# Editing a minibinder against a serine acetyltransferase

The target was serine acetyltransferase from a Chloroflexota bacterium.

Target sequence: MLLFGLEISPSIPIGPGLYIAHPYGTVIMAARVGANASFIHAITVGMRGEWAFPVIGDGVFVGAGARILGDISVGHGCSVGANAVVLTDVPAGMTAVGVPAAVREPRSARPALAVRR

Starting minibinder: SPNFAIKIKSAAGTKLLSLLSIVFQIMAETGKFDEESAREALELAAKKYGLDPEEVKKDLEYVKENDPEFYDQLMKMYNEVISQ

Co-folded model of the target and the binder:
């Protein structure tokens, strides 16, 4: 089966530890992506009308179907909820959810040694 | 297999995945999936993004040695396309 619909420009700086689940339908056109970023599927990181691209910090989690658009930064350790449309900066450690996304406090931290389900 | 996860230990590996995705896009546009077409698509992609072929080769050797699980995934993806 062919791997279609994954677009990542090789010219953008992307840190080590990239994780992509079900890469079909994902586009990563960022100014840069930090280390240990996680992308689920059907995600768009790209410009918003202007020739300007998002910055994705270290350890950022991006849920399925999320859109992260424009000249914005998603800070280190942020989570972006499924199907969120992120159009503004997300401060480090915060969570962005909804359409348009609202920034809010993160949920309780996951246990470091979570039991597999 | 349409549903799988990719874990990449190094920036070199990430660059190779990006390059492979561009190569596949070029091949899809021409409808040709043989090895000669893949080499031509690779040359076009490398030229378009200013990638040095010797650096790409070094990145591939680095990933083969330091991230063999991902290397095998990368080769499997390539071989699945070329077997069309």
């Amino acid at each position: 089966m062919l791997l279609f619909g994954l677009e990542i420009s090789p010219s953008i700086p992307i840190g080590p530890g990239l994780y992509i689940a079900h890469p079909y339908g994902t586009v990563i056109m960022a100014a840069r992506v930090g280390a240990n970023a996680s992308f689920i599927h059907a995600i768009t990181v790209g410009m918003r009308g202007e020739w300007a691209f998002p910055v994705i910090g270290d350890g950022v989690f991006v849920g399925a179907g999320a859109r992260i658009l424009g000249d914005i930064s998603v800070g280190h350790g942020c989570s972006v909820g499924a199907n969120a449309v992120v159009l503004t900066d997300v401060p480090a450690g915060m969570t962005a959810v909804g359409v348009p996304a609202a920034v809010r406090e993160p949920r309780s931290a996951r246990p470091a040694l979570a039991v597999r389900r | 297999s349409p549903n799988f996860a990719i874990k990449i230990k190094s920036a070199a590996g990430t660059k190779l995945l990006s390059l492979l995705s561009i190569v596949f896009q070029i091949m899809a546009e021409t409808g040709k999936f043989d090895e000669e077409s893949a080499r031509e698509a690779l040359e076009l992609a490398a030229k378009k993004y200013g990638l040095d072929p010797e650096e790409v080769k070094k990145d591939l050797e680095y990933v083969k040695e330091n991230d063999p699980e991902f290397y095998d995934q990368l080769m499997k993806m390539y071989n699945e396309v070329i077997s069309q």

All structures were predicted, and every outcome came from comparing computed scores for the interface rather than from measurement.

## F4M and L17A

The mutant carrying F4M and L17A scored below the starting design. It replaced an aromatic loop residue with flexible methionine and shortened a leucine in helix 1. Neither design could be placed reliably on the target, so no contact explained the difference.

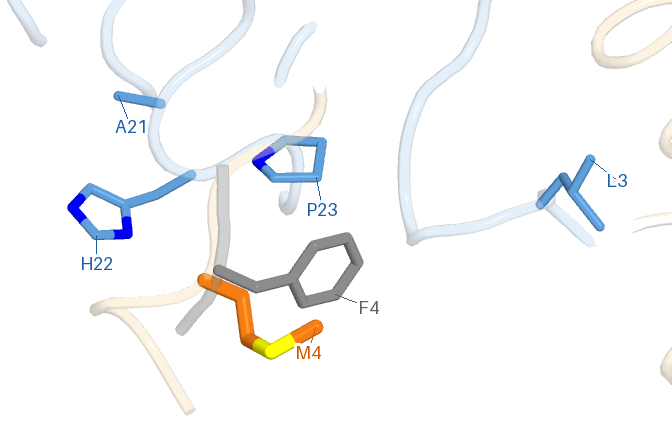
F4M near target Leu3, Ala21, His22 and Pro23, with the old side chain gray, the new one orange and target residues blue. Only one of the repeated predictions is pictured each time, with dashes for its possible hydrogen bonds; some don't hold up in repeat predictions, and the text doesn't count them.

## K9I and S18L

K9I with S18L scored below the current lead, still the starting design. Both edits exchanged a polar side chain for a hydrophobic one, in a loop and in helix 1 respectively. The binding mode remained uncertain, leaving the cause unknown.

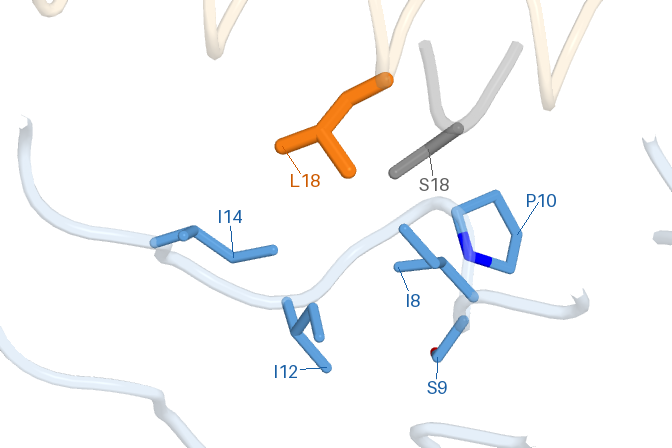
S18L beside target Ile8, Ser9, Pro10, Ile12 and Ile14.

## N3H and Y49G

N3H and Y49G left the score about level with the current lead. Removing the binder's tyrosine ring from helix 2 was a substantial change, but without a dependable complex the tie revealed little about either position.

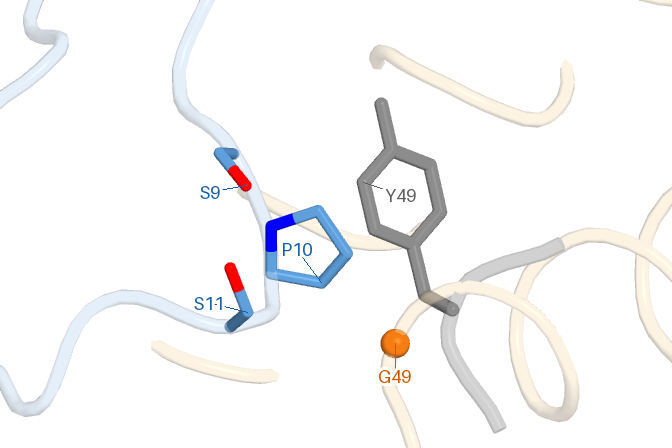
Y49G beside target Ser9, Pro10 and Ser11.

## A5N and I6L

With A5N and I6L, the mutant scored above the starting design and became the current lead. A well-defined complex emerged, with both edits in the binder's strand. Asn5 hydrogen-bonded to target Tyr19 and lay against that ring and Ala21. Binder Leu6 formed a backbone hydrogen bond with target Ile20 and rested its side chain on Pro23.

This was the pattern of strand pairing, in which backbones align and side chains fit around them. Asparagine offered a polar group that alanine lacked, while leucine moved the branch point away from the backbone. Either could have helped.

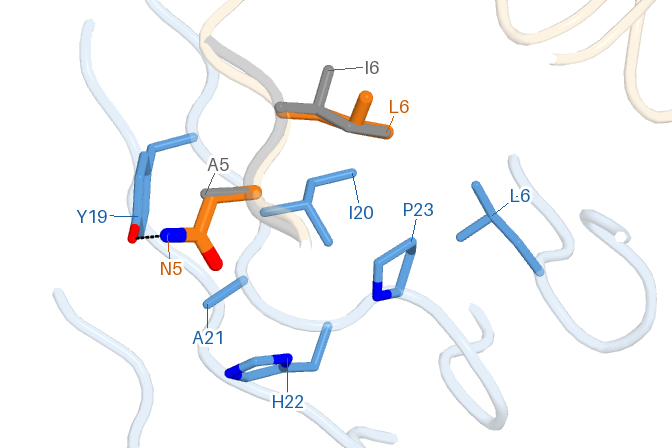
A5N and I6L with target Leu6 and Tyr19 through Pro23.

## N3D and F4Y

The N3D and F4Y mutant scored on a par with the current lead. In the binder's opening loop, Asn3 had touched target His22, whereas Asp3 found no consistent partner. Tyr4 met target Leu2 in place of Pro23 and Tyr24 but kept the backbone hydrogen bond to His22. That bond needs no particular side chain, which may explain the tolerance.

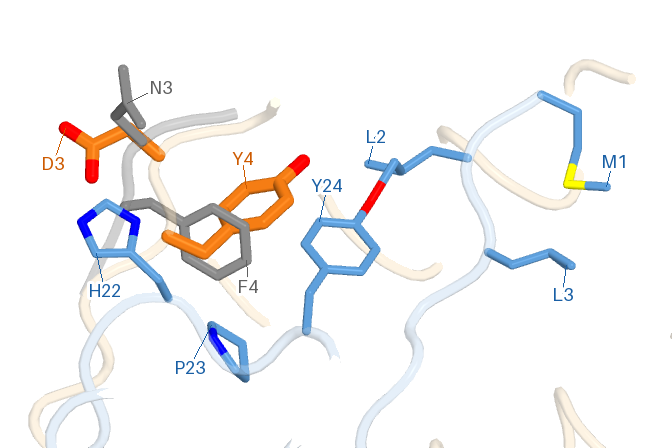
N3D and F4Y with target Met1 through Leu3 and His22 through Tyr24.

## F4Y and L17F

Pairing F4Y with L17F put the mutant far below the current lead. The defined complex was lost, including the contact between binder Leu17 and target Leu6. Since Tyr4 had just been tolerated, suspicion fell on Phe17, whose rigid ring may have crowded the helix face, although it was never tested alone.

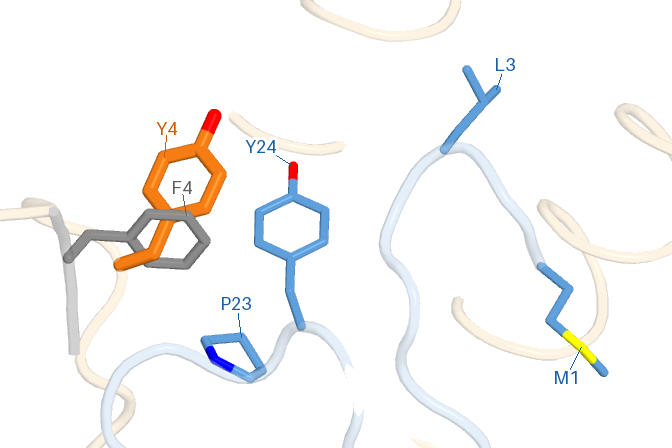
F4Y near target Met1, Leu3, Pro23 and Tyr24.

## N3A and L17V

N3A with L17V scored below the current lead. Binder Asn3 and Leu17 had met target His22 and Leu6 respectively, but the mutant had no reliable placement. Valine is shorter than leucine and less suited to a helix. Every replacement of Leu17 had accompanied a decline, suggesting a need for its particular shape, though a second edit was always present.

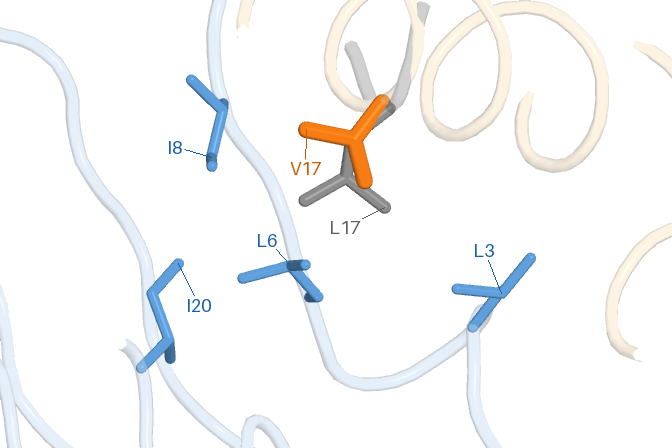
L17V among target Leu3, Leu6, Ile8 and Ile20.

## T14N and S18G

T14N and S18G together scored far above the current lead, and both were carried forward. In helix 1, Thr14 had simply leaned on target Ile14. Asn14 kept that contact, reached target Leu18, and hydrogen-bonded to the backbone of target Ile14 and Gly15. An amide suits such a loop because it can both donate and accept hydrogen bonds.

Binder Ser18 had pressed against target Ile8 and Pro10, which Gly18 only grazed. Elsewhere, binder Ser21 gained a hydrogen bond to the target's Ile8 backbone and binder Leu51 reached Pro10, while binder Lys9 lost its backbone bond to target Gly17. Glycine may have let the helix settle closer, but the two contributions could not be separated.

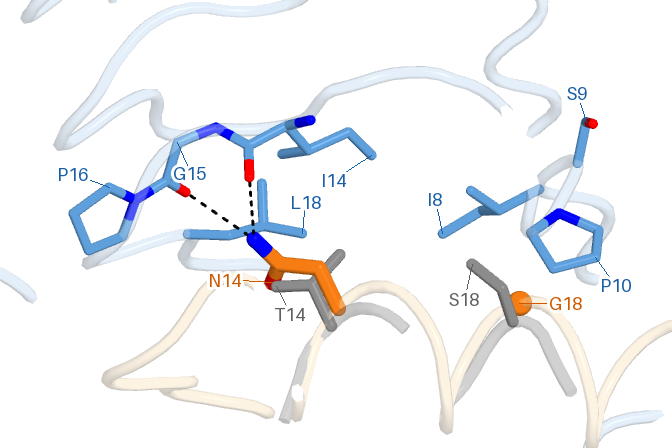
T14N and S18G with target Ile8 through Pro10, Ile14 through Pro16, and Leu18.

## L6P and S21F

The mutant with L6P and S21F fell far below the current lead. It no longer docked convincingly, and both edits offered plausible reasons. Proline lacks the backbone NH used in strand pairing, and it stood where binder Leu6 had bonded to target Ile20. Phenylalanine replaced the small hydroxyl-bearing side chain of binder Ser21, which had bonded to the backbone of target Ile8.

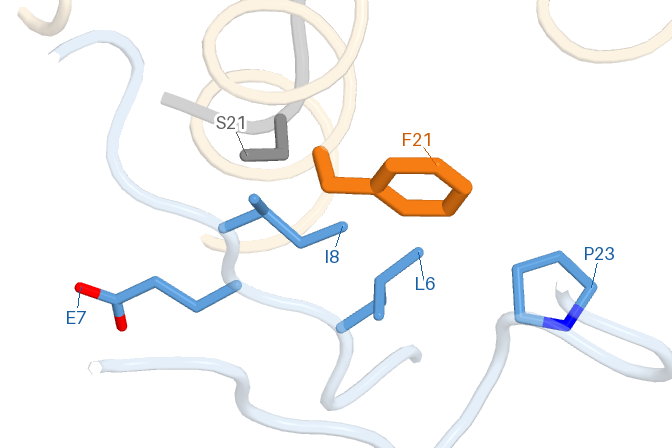
S21F near target Leu6, Glu7, Ile8 and Pro23.

## S21F and Y49Q

Combined with Y49Q, S21F scored far below the current lead. The placement was again uncertain. Besides removing the binder's Ser21 hydroxyl, this mutant gave up the Tyr49 ring that had covered target Pro10. Two large declines involving Phe21 suggested that bulk fitted poorly there, but Gln49 could also have contributed.

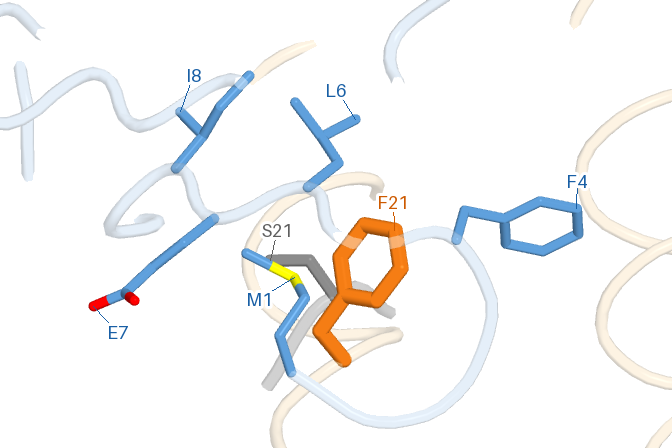
S21F near target Met1, Phe4, Leu6, Glu7 and Ile8.

## K15R and E80L

K15R and E80L scored roughly even with the current lead and were not kept. Arg15 preserved the charge in helix 1 but only brushed target Pro10, which Lys15 had contacted more fully. In helix 4, Glu80 had skimmed target Met1 and Leu2, and Leu80 was similarly marginal beside Leu2 and Phe4. Other changes may have balanced out: binder Phe33 reached target Leu3, for example, while binder Asn5 lost its hydrogen bond to Tyr19.

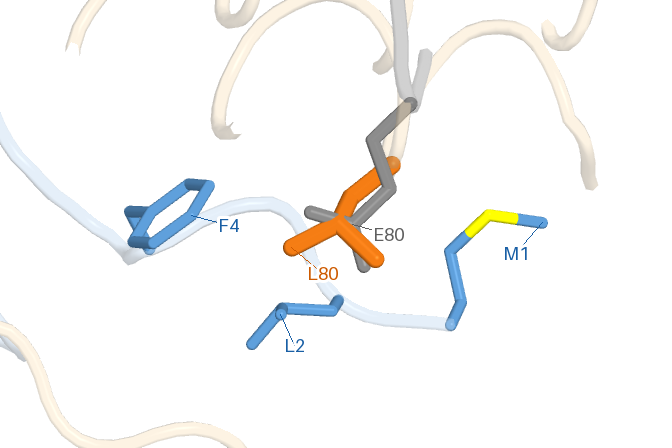
E80L near target Met1, Leu2 and Phe4.

## L6I

On its own, L6I scored below the current lead. Restoring isoleucine to the binder's strand preserved both the backbone bond to target Ile20 and the contact with Pro23. The losses lay elsewhere, as binder Pro2 left target Tyr24, and binder Leu20 and Met77 left target Leu3.

Isoleucine ordinarily suits strands, so its different branching may instead have disturbed the surrounding fit. This reversal showed that Leu6 was preferred here and suggested that it had contributed to the earlier gain.

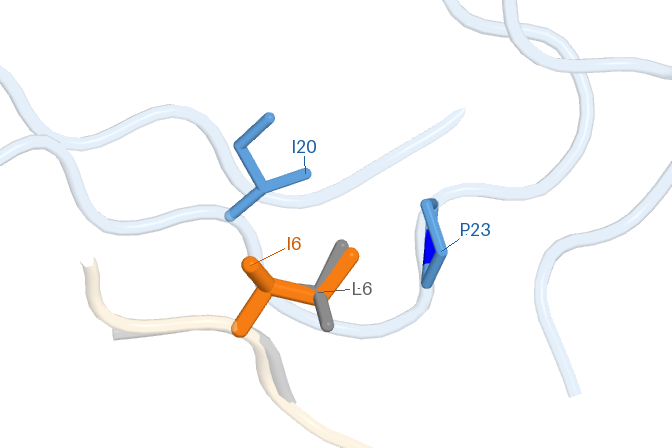
L6I beside target Ile20 and Pro23.

## K7I and Y49D

Introducing K7I and Y49D sent the score far below the current lead. Binder Lys7 had lain along target Tyr19 and binder Tyr49 against Pro10, but the mutant yielded no trustworthy complex. Lysine's long chain can drape over an aromatic ring, while aspartate is a short, charged substitute for a ring facing proline. Either replacement might have been responsible.

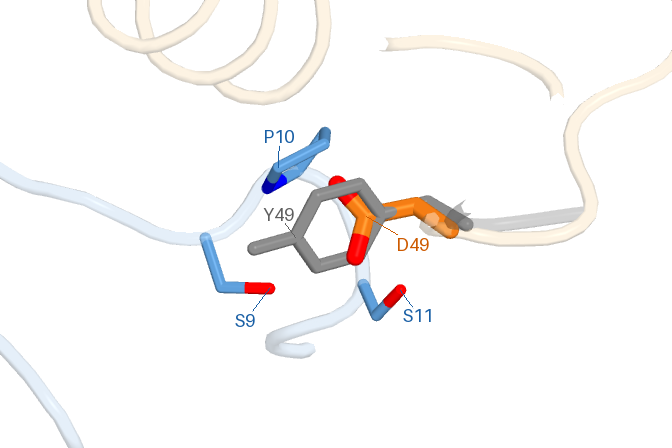
Y49D beside target Ser9, Pro10 and Ser11.

## L19F and E80P

L19F with E80P scored far below the current lead. Binder Leu19 had only glanced off target Pro10, and Glu80 off Met1 and Leu2, so these contacts hardly explained why the defined complex disappeared. The cause may have lain within the binder, where proline could disrupt helix 4 and phenylalanine could crowd the neighbors of helix 1.

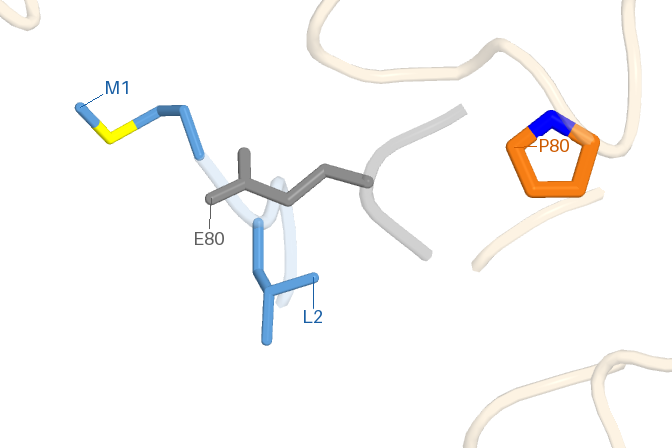
E80P near target Met1 and Leu2, with the mutant superimposed on the current lead's pose.

## Q25K

The single edit Q25K scored above the current lead and was retained. Gln25 in helix 1 had scarcely reached target Glu7. Lys25 lay against it and formed a salt bridge, while binder Ser21 gained contact with target Leu6. The gain belonged to this edit, most plausibly because a long, positive side chain complemented the nearby carboxylate.

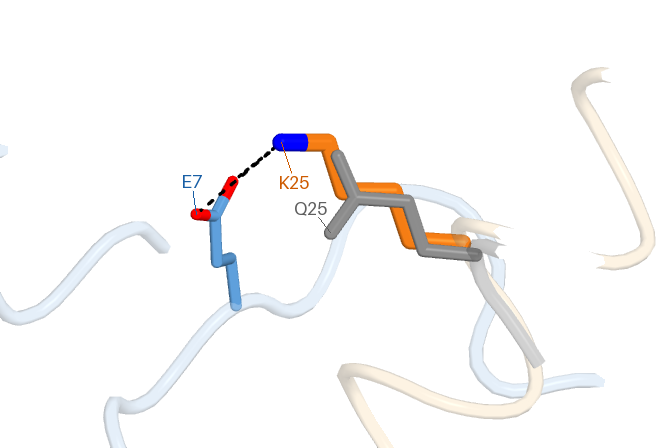
Q25K beside target Glu7.

## Y49F and V81I

Y49F and V81I produced a score comparable to that of the current lead. Binder Phe49 kept the contact with target Pro10 but lost the one Tyr49 had made with Ser9. In helix 4, Ile81 did not maintain the contact between Val81 and target Leu2. The hydroxyl at position 49 thus seemed dispensable while the ring remained.

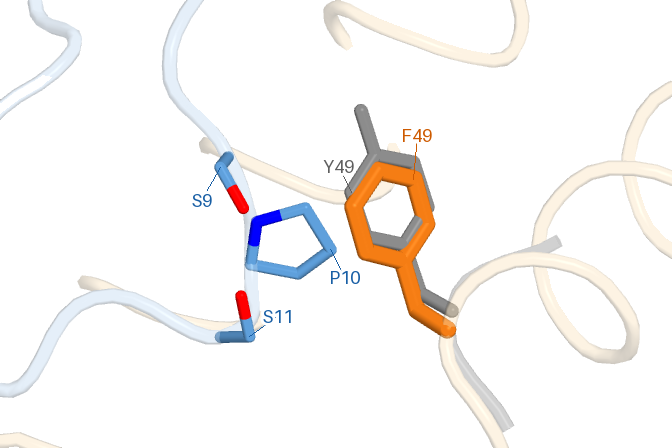
Y49F beside target Ser9, Pro10 and Ser11.

## F24I and E80L

The F24I and E80L mutant scored about the same as the current lead. Binder Phe24 in helix 1 had nestled against target Leu3 and Phe4, and Glu80 had brushed Met1. Neither replacement held a stable contact. These contacts with the target's N-terminal loop apparently contributed little.

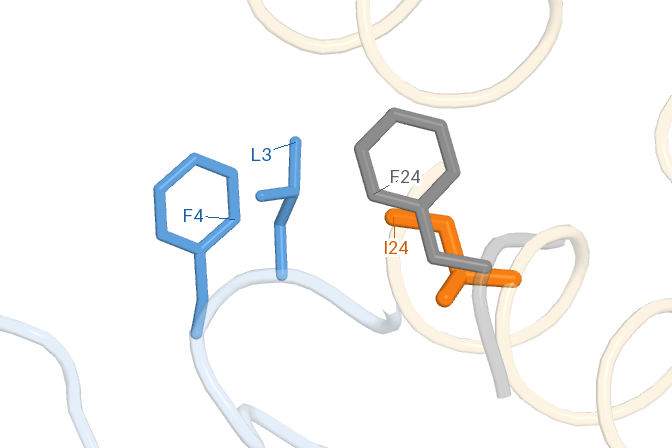
F24I near target Leu3 and Phe4.

## The final design

The best design carried A5N, I6L, T14N, S18G and Q25K. It scored far above the starting design and had a confidently predicted interface.

Final sequence: SPNFNLKIKSAAGNKLLGLLSIVFKIMAETGKFDEESAREALELAAKKYGLDPEEVKKDLEYVKENDPEFYDQLMKMYNEVISQ

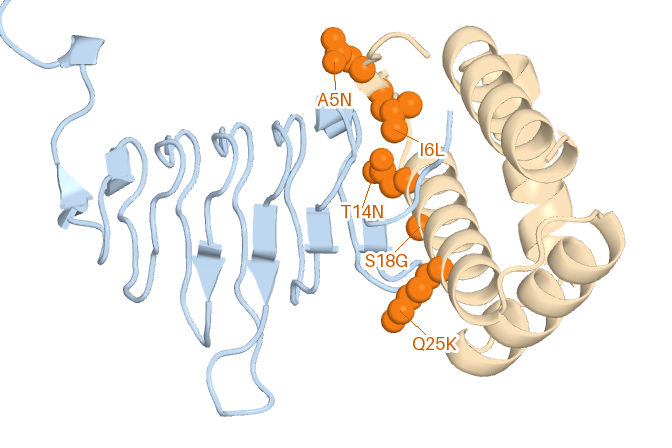
The final complex, with the target pale blue, the binder pale orange and side chains that differ from the start as orange spheres.

## What the target wants from a binder

The predictions favored a paired strand supported by a closely fitted helix. Binder Phe4, Leu6 and Ile8 made backbone hydrogen bonds along target Gly17 through His22. Leucine suited position 6 better than isoleucine, and binder Asn5 and Lys7 flanked target Tyr19.

Along helix 1, the favored combination placed an amide at position 14 against the backbone of target Ile14 and Gly15, leucine at 17 against target Leu6 and Ile8, and glycine at 18. It also had a small hydrogen-bonding serine at 21 and a positive lysine at 25 facing target Glu7. An aromatic ring at binder position 49 covered target Pro10. Binder positions 24 and 81, facing the target's N-terminus, were more forgiving.

Though based on paired edits, the predictions argued against proline in the binder's strand or helix 4, bulky side chains at 18, 19 or 21, replacing Leu17, and glutamine or aspartate at 49.